Reading a nanobody's interface with a ChaN-domain protein, one candidate at a time

The target is a bacterial haem-binding uptake Tiki superfamily ChaN domain-containing protein, possibly shown here as only one of its domains. The binder is a nanobody of 123 residues. Numbering is sequential along each chain and follows no antibody scheme.

Target sequence: MHLITTPIPLSFVTENANCTNPDGKSLCKAVVDVDRKIMVIGGSMHVDEEEMLLDEESEQNNLWGVNLYPDQFGTSDFVEFDSMINLRPNLGNRSRSVENVETQKQILSIVSSLVHA
Starting design: QVQLVESGGGLVQAGGSLRLSCAASGRTKHLKAMGWFRQAPGKERESVAAINLIDGSTHYADSVKGRFTISRDNSKNTVYLQMNSLKPEDTAVYYCAASLHTLYVIEELIRYWGQGTQVTVSS

This is the structural model for those sequences.
Amino acid sequence: MHLITTPIPLSFVTENANCTNPDGKSLCKAVVDVDRKIMVIGGSMHVDEEEMLLDEESEQNNLWGVNLYPDQFGTSDFVEFDSMINLRPNLGNRSRSVENVETQKQILSIVSSLVHA
Amino acid sequence: QVQLVESGGGLVQAGGSLRLSCAASGRTKHLKAMGWFRQAPGKERESVAAINLIDGSTHYADSVKGRFTISRDNSKNTVYLQMNSLKPEDTAVYYCAASLHTLYVIEELIRYWGQGTQVTVSS
């Protein structure tokens, strides 16, 4: 499990794609801090990655869970907005997705800045 | 980072009472909820009771409402489950659980589990 504060190559995301979705596709779980513009990757659960960021002084309201599919790099399917940590009724987010479009844009921008081919 | 240690399990006759305790130690500052799950032999683990550590609100499974009470000490480091009017159907391993989220009943949001304490209710 790795705290990402500076850009990494896609191959590092691939090495940390240690989870599998129901369709059998490999994915790398990530939690993104939309304020600090950093993320944690490679955990077995989003809650593990979230806790690492909280220990690094992130505010919980800025933390969002996603799945990275390295085989989909460069497409709209690279980042999947899907995590139980996204269920935040106090923030108006009532699903596993990221419902706020501006928050989605922030996450996509941050992931794009931290992961290069 | 957080250890959960249950105590207070045992053997009790139907209609009796038990009080379970769960002590949390370590880096507890991020915990938002604590509660209890149980697993009877051959059954799936189920939520029993939970408490929001921020506002003190509680939640109970329908099968235990009116018989079980969850509470906490002022430090928020220990929670209790008072189990009254126990039935043979309450026989299970009881697990303390802790979450970084206030949604208490979603097992995927449980970050820490205790090792469990056996409760056996004889007829």
């Amino acid at each position: 499990m790795h705290l990402i504060t500076t850009p990494i190559p896609l191959s590092f995301v691939t090495e940390n794609a240690n989870c599998t979705n129901p369709d059998g596709k490999s994915l790398c779980k990530a939690v993104v801090d939309v304020d600090r513009k950093i993320m944690v990757i490679g955990g077995s659960m989003h809650v593990d990655e979230e806790e690492m960021l909280l220990d690094e002084e992130s505010e919980q309201n800025n933390l969002w869970g996603v799945n990275l599919y390295p085989d989909q790099f460069g497409t709209s399917d690279f980042v999947e907005f899907d995590s139980m940590i996204n269920l935040r009724p106090n923030l108006g987010n009532r699903s596993r997705s990221v419902e706020n479009v501006e928050t989605q844009k922030q996450i996509l921008s941050i992931v794009s800045s931290l992961v290069h081919a | 980072q957080v250890q959960l240690v249950e105590s207070g399990g045992g053997l009790v006759q139907a209609g009796g009472s038990l009080r379970l305790s769960c002590a949390a130690s370590g880096r507890t500052k991020h915990l938002k909820a604590m509660g209890w799950f149980r697993q009877a032999p051959g059954k799936e683990r189920e939520s029993v009771a939970a408490i929001n550590l921020i506002d003190g609100s509680t939640h109970y499974a329908d099968s235990v409402k009116g018989r079980f009470t969850i509470s906490r000490d002022n430090s928020k480091n220990t929670v209790y489950l008072q189990m009254n009017s126990l039935k043979p159907e309450d026989t299970a391993v009881y697990y303390c659980a802790a979450s970084l989220h206030t949604l208490y009943v979603i097992e995927e949001l449980i970050r820490y589990w205790g090792q469990g304490t056996q409760v056996t209710v004889s007829s």

How does the starting design sit? Two of its loops, CDR1 and CDR3, supply the predicted contacts. In CDR1, the binder's Arg27 forms a salt bridge with the target's Asp55, His30 packs against Leu54 and hydrogen-bonds to Asp55, and Lys32 hydrogen-bonds to Gln60. CDR3 covers more ground. Its Leu100, His101, Arg111 and Tyr112 meet an acidic stretch of the target that includes Asp48, Glu50 and Glu51, while Leu103, Ile106, Glu108 and Leu109 lie over Met84, Ile85, Leu87 and Pro89. Glu108 also pairs with the target's Arg96.

Everything here is computed: a structure prediction model supplies both the poses and the verdicts, and no assay has tested them. Each candidate is compared with the template, meaning the best design so far, and replaces it only by coming out ahead.

1. Q: The first candidate carries three CDR3 mutations, L100M, E108M and R111N. In the template, the binder's Leu100 packs on the target's Glu51 and makes a backbone hydrogen bond to Gln60. Glu108 packs on Met84 and forms a salt bridge with Arg96. Arg111 packs on Val47 and Glu51, with salt bridges to Asp48 and Glu51. What becomes of binding?
A: The candidate comes out far behind in the prediction, so the starting design remains the template. Met100 keeps its predecessor's contacts and adds the target's Leu54. Met108 still lies on Met84 but has no salt bridge, Asn111 only grazes Val47, and the binder's His101 loses its packing on Arg88. One likely factor is charge, since methionine has none to offer Arg96, but the three mutations arrive together and cannot be separated.

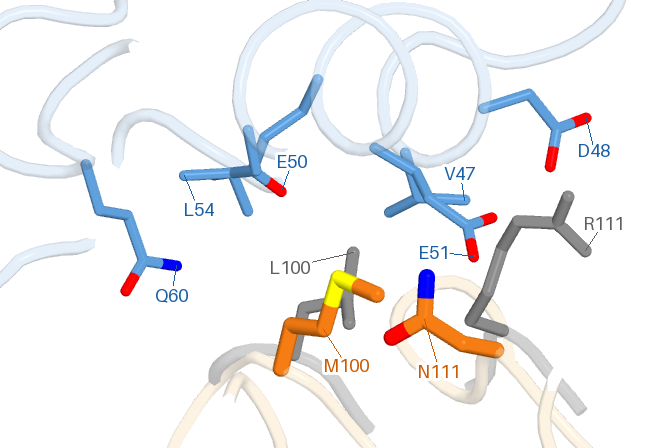
L100M and R111N in close-up, with the old side chains gray, the new ones orange, and the target's Val47, Asp48, Glu50, Glu51, Leu54 and Gln60 blue. Throughout, dashed lines are the polar contacts of just the one model drawn; some don't hold up in repeat predictions, and the text doesn't count them.

2. Q: Now take D55E in CDR2 with L103V and R111I in CDR3. The binder's own Asp55 has no steady contact with the target. Leu103 packs on the target's Leu87 and Pro89, and Arg111 holds the Val47 packing and acidic salt bridges just described. Does this trio help or hurt?
A: It is predicted to boost binding, and the candidate becomes the template. Glu55 still finds no steady partner, and Val103 makes only light contact with Leu87 and Pro89. Ile111 gives up both salt bridges yet keeps packing on the target's Val47 and Glu51, while the binder's Leu100 now also packs on Glu50. A nonpolar side chain may suit Val47, but the contacts do not fully explain the gain, nor show which mutation brings it.

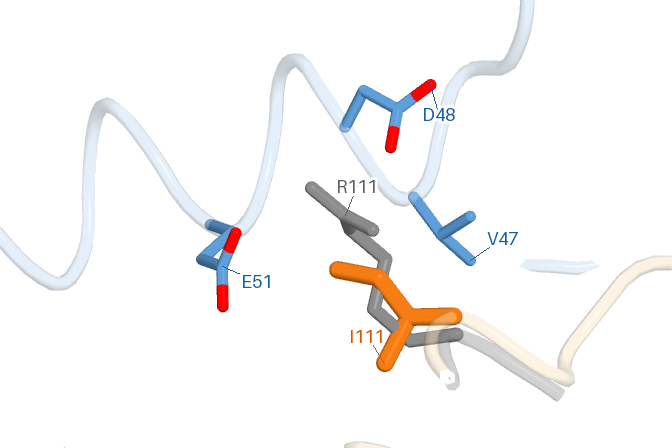
R111I in close-up, with the target's Val47, Asp48 and Glu51.

3. Q: Two more CDR3 positions change, through I106L and E108N. The binder's Ile106 packs on the target's Met84. Glu108 packs there too and holds its salt bridge with Arg96. How does the pair fare?
A: Predicted binding is greatly diminished, and the template stays. Leu106 still packs on Met84, whereas Asn108 has only light contact with the target's Val47, Met84 and Arg96. Asparagine is uncharged and cannot replace the salt bridge, which is a plausible reason for the drop, though I106L may contribute.

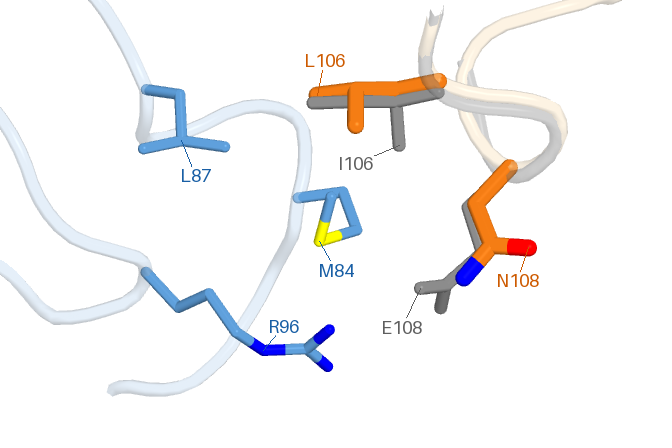
E108N and I106L in close-up, with the target's Met84, Leu87 and Arg96.

4. Q: What do L109I and I110N do, side by side in CDR3? The binder's Leu109 packs on the target's Met84 and Ile85, and Ile110 lightly touches Met45 and Val47.
A: The candidate falls far behind in the prediction and is set aside. The model no longer places the binder with confidence, so no new contacts can be read. Asparagine puts a polar group near the nonpolar Met45 and Val47, which may be part of the trouble, but L109I is not cleared.

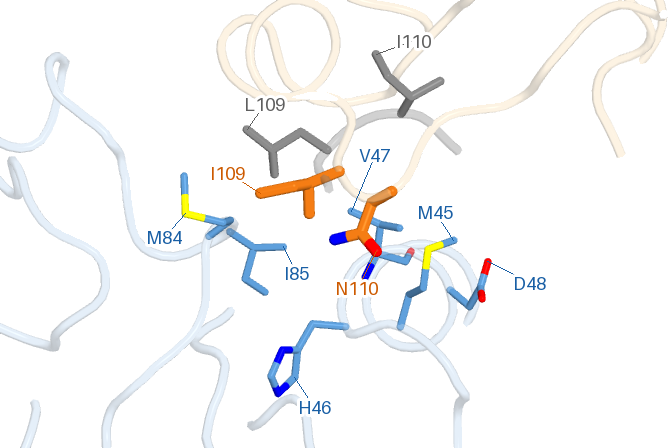
L109I and I110N laid onto the earlier design's pose, with the target's Met45, His46, Val47, Asp48, Met84 and Ile85.

5. Q: This candidate combines L100P and L109F, both in CDR3. The binder's Leu100 packs on the target's Glu50 and Glu51 and makes its backbone hydrogen bond to Gln60. Leu109 packs on Met84 and Ile85. What is the verdict?
A: It is predicted to diminish binding by a wide margin, and the template is unchanged. No trustworthy pose emerges, so the fate of each contact is unknown. Phenylalanine is bulkier than leucine and may fit poorly beside Met84 and Ile85, but the proline could equally be responsible.

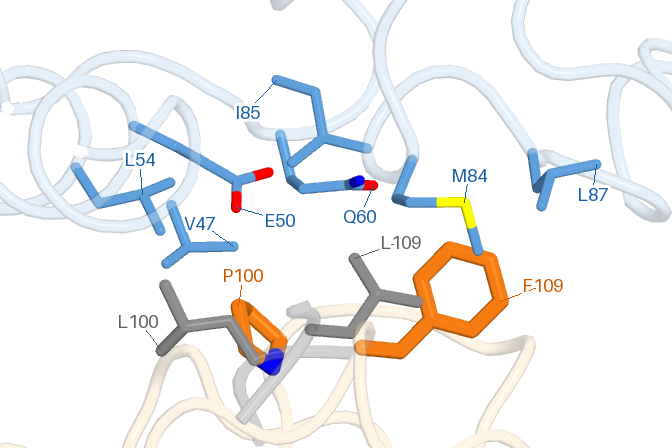
L100P and L109F in close-up, with the target's Val47, Glu50, Leu54, Gln60, Met84, Ile85 and Leu87.

6. Q: Consider H101D with V103Y, again in CDR3. The binder's His101 hydrogen-bonds to the target's Glu50 and packs on Glu50, Ile85 and Arg88. Val103 lightly touches Leu87 and Pro89. Where does this lead?
A: Far behind the template, according to the prediction, and the mutations are dropped. The binder's placement becomes unreliable. Aspartate brings a negative charge close to the target's Glu50, where like charges would repel. That is a reasonable suspicion rather than a proof, because V103Y changes at the same time.

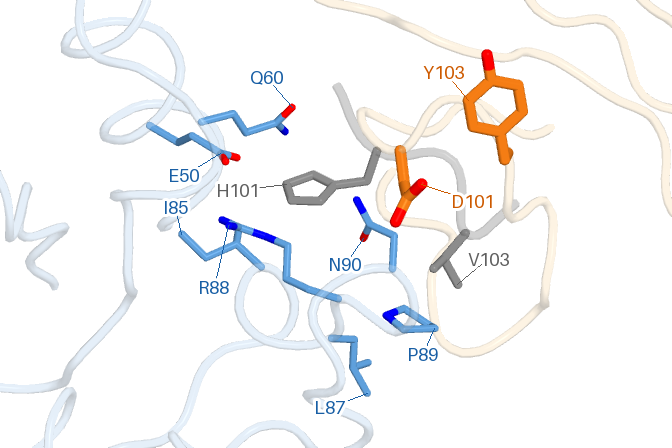
H101D and V103Y in close-up, with the target's Glu50, Gln60, Ile85, Leu87, Arg88, Pro89 and Asn90.

7. Q: H30G in CDR1 joins I110W and I111D in CDR3. The binder's His30 packs on the target's Leu54, Ile110 has light contact with Met45 and Val47, and Ile111 packs on Val47 and Glu51. What should we expect?
A: A large predicted loss of binding, which leaves the template in place. Again there is no dependable pose to inspect. Asp111 would set a negative charge beside the target's Glu51, an unfavorable match, but the glycine and tryptophan may matter as much.

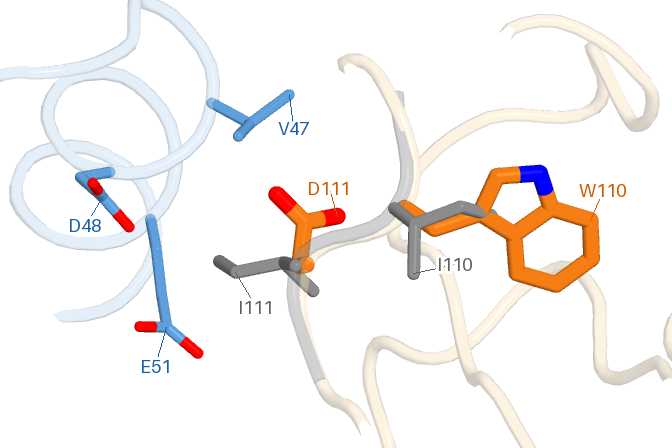
I111D and I110W laid onto the earlier design's pose, with the target's Val47, Asp48 and Glu51.

8. Q: Can four hydrophobic swaps in CDR3, L100I, I106L, L109F and I110V, be absorbed? The binder's Leu100 packs on the target's Glu50 and Glu51 with a backbone hydrogen bond to Gln60, Ile106 packs on Met84, Leu109 on Met84 and Ile85, and Ile110 lightly touches Met45 and Val47.
A: Not in the prediction, where the candidate ends up far behind and the template holds. The pose shifts. Ile100 keeps its contacts and adds Val47, but Leu106 and Val110 have no steady contact, and Phe109 packs on Leu87 instead. The binder's Glu108 loses its salt bridge with Arg96, and Ile111 loses Glu51. The larger aromatic ring at 109 may not fit where leucine sat, though four mutations share the result.

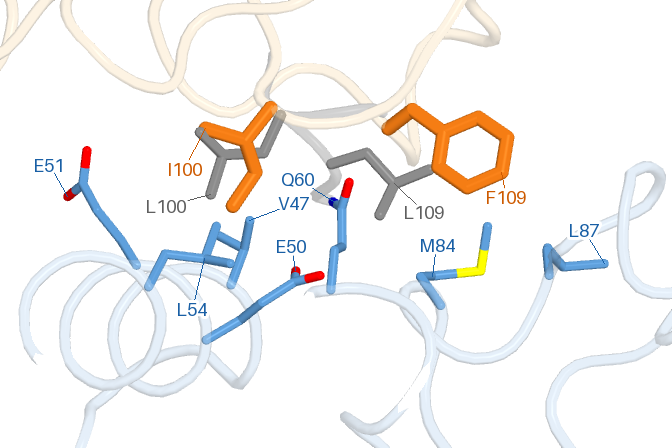
L100I and L109F in close-up, with the target's Val47, Glu50, Glu51, Leu54, Gln60, Met84 and Leu87.

9. Q: The next candidate has K32L in CDR1 and T102A, E108P and I111K in CDR3. The binder's Lys32 hydrogen-bonds to the target's Gln60, and Thr102 has no steady contact. Glu108 packs on Met84 and pairs with Arg96, while Ile111 packs on Val47 and Glu51. Better or worse?
A: Much worse in the prediction, so the template carries on. The pose is too uncertain for its contacts to be trusted. Proline has no charge with which to answer the target's Arg96, a likely contributor, but nothing here isolates it from the other three mutations.

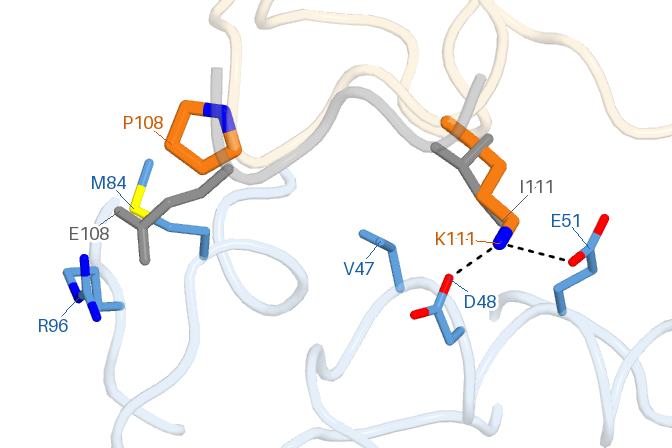
I111K and E108P in close-up, with the target's Val47, Asp48, Glu51, Met84 and Arg96.

10. Q: L100D, H101F, L109V and I111L all fall in CDR3. The binder's Leu100 packs on the target's Glu50 and Glu51 with its backbone bond to Gln60. His101 hydrogen-bonds to Glu50 and packs on Glu50, Ile85 and Arg88. Leu109 packs on Met84 and Ile85, and Ile111 on Val47 and Glu51. What follows?
A: The candidate is predicted to diminish binding strongly, and the template survives. The model cannot settle on a pose. Asp100 would place a negative charge near Glu50 and Glu51, which should be unwelcome, although any of the other three could also do harm.

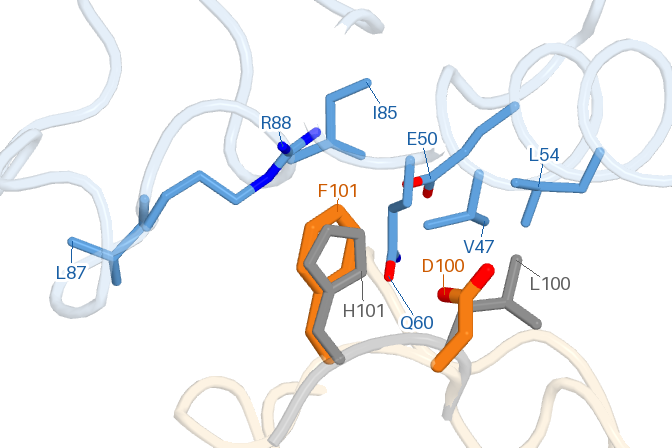
H101F and L100D laid onto the earlier design's pose, with the target's Val47, Glu50, Leu54, Gln60, Ile85, Leu87 and Arg88.

11. Q: A33T in CDR1 comes with V105D, I106K and I110V in CDR3. The binder's Ala33 and Val105 have no steady contact with the target. Ile106 packs on Met84, and Ile110 lightly touches Met45 and Val47. Which way does the balance tip?
A: The candidate comes out ahead in the prediction and becomes the template, carrying all four mutations. Thr33 and Asp105 remain without steady contacts, Lys106 still packs on the target's Met84, and Val110 keeps the same light touch. With contacts so little altered, the pose does not reveal where the gain comes from.

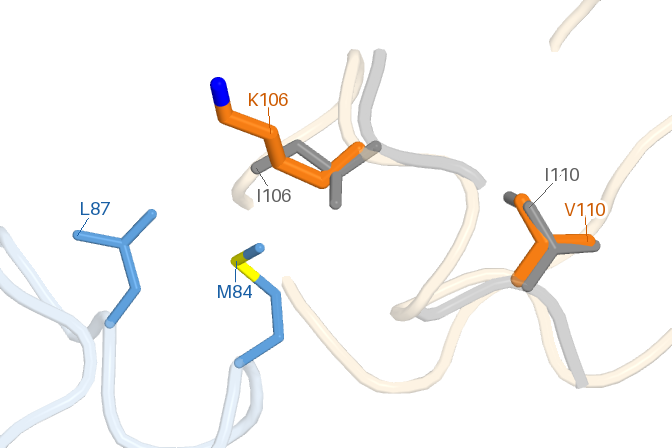
I106K and I110V in close-up, with the target's Met84 and Leu87.

12. Q: What if K106L is paired with I111K? The binder's Lys106 packs on the target's Met84, and Ile111 packs on Val47 and Glu51.
A: Predicted binding is plainly diminished, less drastically than in the earlier setbacks, and the template stays. Leu106 still packs on Met84. Lys111 packs on the target's Val47, Asp48 and Glu51 and gains salt bridges with both acids. Elsewhere, the binder's Leu100 loses its packing on Glu50, and Glu108 loses its salt bridge with Arg96. That lost charge pair may outweigh the new ones.

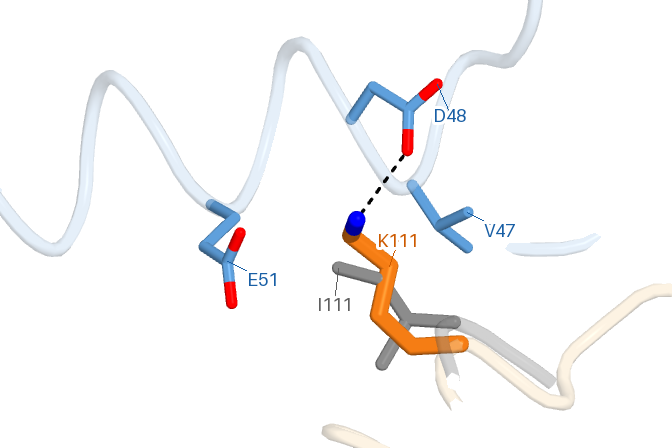
I111K in close-up, with the target's Val47, Asp48 and Glu51.

13. Q: K106R, V110T and I111L are gentler substitutions on paper. The binder's Lys106 packs on the target's Met84, Val110 lightly touches Met45 and Val47, and Ile111 packs on Val47 and Glu51. Do they pass unnoticed?
A: No, the candidate lands far behind in the prediction and the template is kept. Arg106 and Thr110 preserve the old contacts, and Leu111 even adds the target's Asp48. The losses lie elsewhere: the binder's His30 no longer hydrogen-bonds to Asp55, and Glu108 no longer pairs with Arg96. Losing those polar links may explain the drop, but not which mutation causes it.

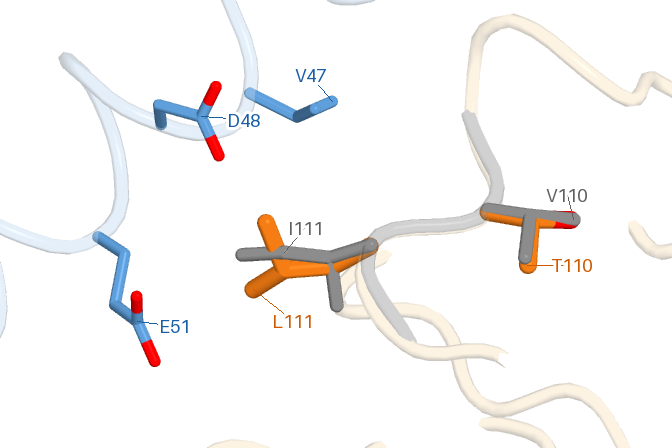
I111L and V110T in close-up, with the target's Val47, Asp48 and Glu51.

14. Q: The same region changes through K106V and I111N. The binder's Lys106 packs on the target's Met84, and Ile111 on Val47 and Glu51. Will a polar residue at 111 serve?
A: The prediction puts this candidate far behind, leaving the template as it was. Val106 still packs on Met84. Asn111 trades its packing for a side-chain hydrogen bond to the backbone of the target's Val47. The binder's His30 loses both Leu54 and Asp55, and Leu100 loses Glu50. Polar asparagine is probably a poorer match for nonpolar Val47, though K106V may share the blame.

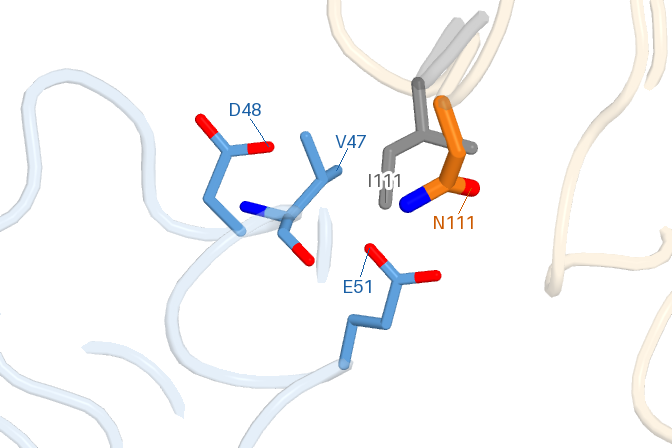
I111N in close-up, with the target's Val47, Asp48 and Glu51.

15. Q: H101Y and T102S are neighbors in CDR3. The binder's His101 hydrogen-bonds to the target's Glu50 and packs on Glu50, Ile85 and Arg88, while Thr102 lightly touches Asn90. Can tyrosine stand in for histidine?
A: The pair is predicted to diminish binding sharply, and the template is retained. No confident arrangement remains to compare. Tyrosine is larger than histidine and may crowd this spot, though T102S is an untested partner in the result.

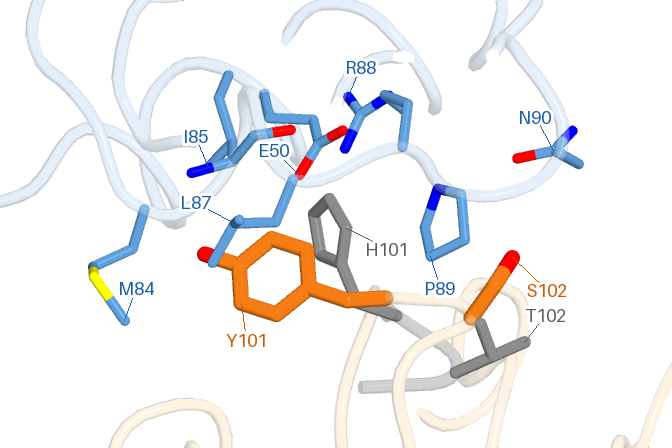
H101Y and T102S in close-up, with the target's Glu50, Met84, Ile85, Leu87, Arg88, Pro89 and Asn90.

16. Q: R27H in CDR1 appears with H101K and T102V in CDR3. The binder's Arg27 forms a salt bridge with the target's Asp55, His101 has its Glu50 hydrogen bond and its packing on Glu50, Ile85 and Arg88, and Thr102 grazes Asn90. What does the model say?
A: This candidate trails the template by a wide margin, so nothing is carried forward. Its pose is not reliable. Lysine at 101 might attract Glu50 but would repel the target's Arg88, so charge alone gives no clear account, and the other two mutations cloud it further.

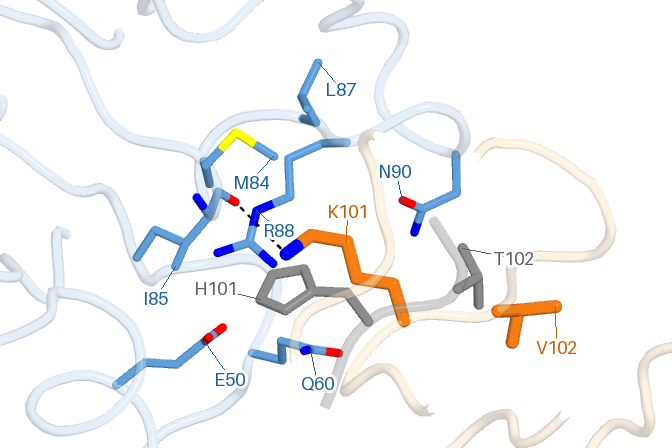
H101K and T102V in close-up, with the target's Glu50, Gln60, Met84, Ile85, Leu87, Arg88 and Asn90.

17. Q: R27K in CDR1 is combined with E108R and L109A in CDR3. The binder's Arg27 pairs with the target's Asp55, Glu108 packs on Met84 and pairs with Arg96, and Leu109 packs on Met84 and Ile85. What does reversing the charge at 108 bring?
A: The whole set brings a large predicted loss, and the template stands. The interface cannot be modelled with confidence. Arg108 would face the target's Arg96 with a like charge, a probable source of repulsion, but the smaller alanine at 109 could also weaken the fit.

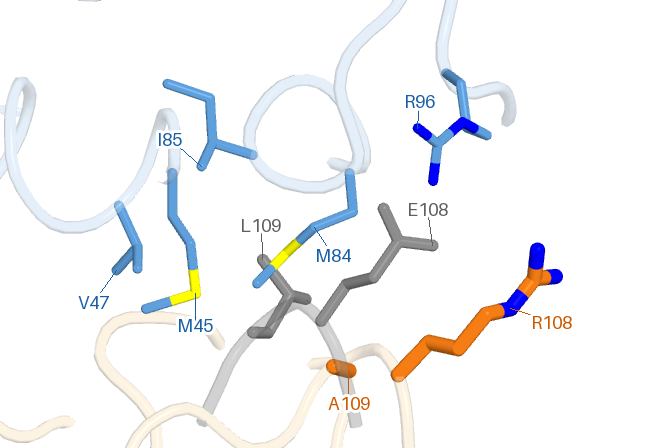
E108R and L109A in close-up, with the target's Met45, Val47, Met84, Ile85 and Arg96.

18. Q: K29P in CDR1 and T102E in CDR3 both sit where little is touched. The binder's Lys29 has no steady contact with the target, and Thr102 only grazes Asn90. Does the pair matter?
A: It does, and the candidate comes out ahead in the prediction to become the template. Pro29 still has no steady contact, and Glu102 touches the target's Asn90 as lightly as threonine did. The binder's Tyr112 even loses its packing on Glu51. The contacts offer no explanation for the gain.

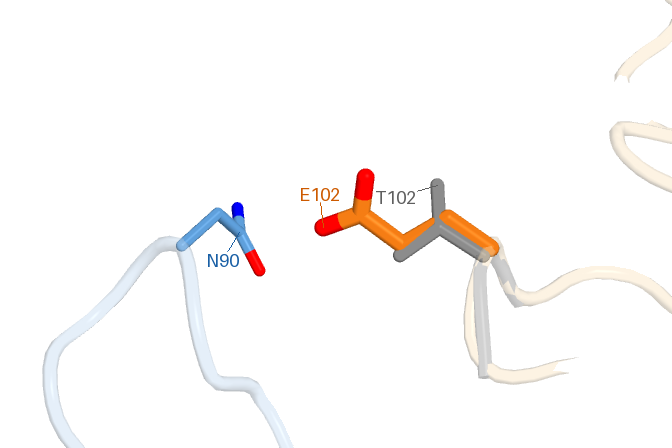
T102E in close-up, with the target's Asn90.

This last template is the best design overall, predicted to be far better than the starting design, with a confidently modelled interface. It carries K29P, A33T, D55E, T102E, L103V, V105D, I106K, I110V and R111I.

Final design: QVQLVESGGGLVQAGGSLRLSCAASGRTPHLKTMGWFRQAPGKERESVAAINLIEGSTHYADSVKGRFTISRDNSKNTVYLQMNSLKPEDTAVYYCAASLHEVYDKEELVIYWGQGTQVTVSS

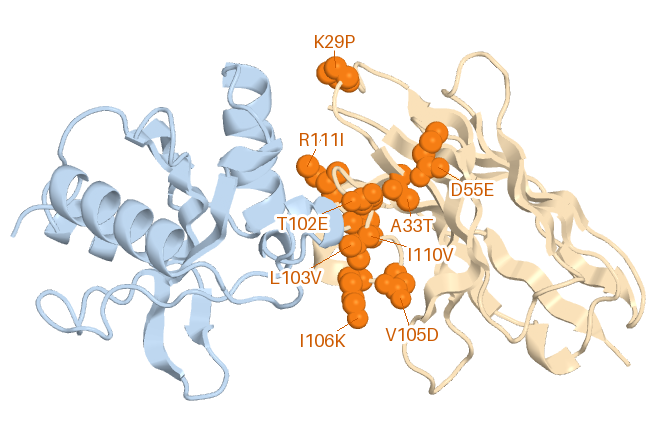
The whole final complex, with the target pale blue, the binder pale orange, and the side chains that differ from the start shown as orange spheres.

So what does this target want from a binder? Every candidate changes at least two residues, so these lessons are leanings, not isolated effects. The predictions favor a CDR3 that matches two kinds of surface. Over the target's Met84 and Ile85, leucine at 109 is kept, and isoleucine, valine, alanine and phenylalanine all appear only in candidates that fall far behind. Beside it, an acidic residue at 108 suits Arg96, and no neutral or positive replacement holds up. At 106, lysine lies on Met84 and Leu87 in the final design, while valine at 103 packs on Leu87 and Pro89.

Toward the acidic stretch, the predictions favor leucine at 100, histidine at 101 and isoleucine at 111, which packs on Val47 and Glu51. Lysine at 111 gains salt bridges and still comes out behind, so extra charge pairs are no guarantee. Tyr112, never varied, hydrogen-bonds to Glu51. In CDR1, His30 meets Leu54 and Asp55, and Lys32 meets Gln60, so polar side chains able to hydrogen-bond look worth keeping there. Arg27's early salt bridge is not among the final design's confident contacts, so its role is less certain.

What to avoid, on these predictions, is aspartate at 100, 101 or 111, near the target's own acids, and any loss of the negative charge at 108. Changes at positions with little or no contact can accompany gains, but the contacts do not show why.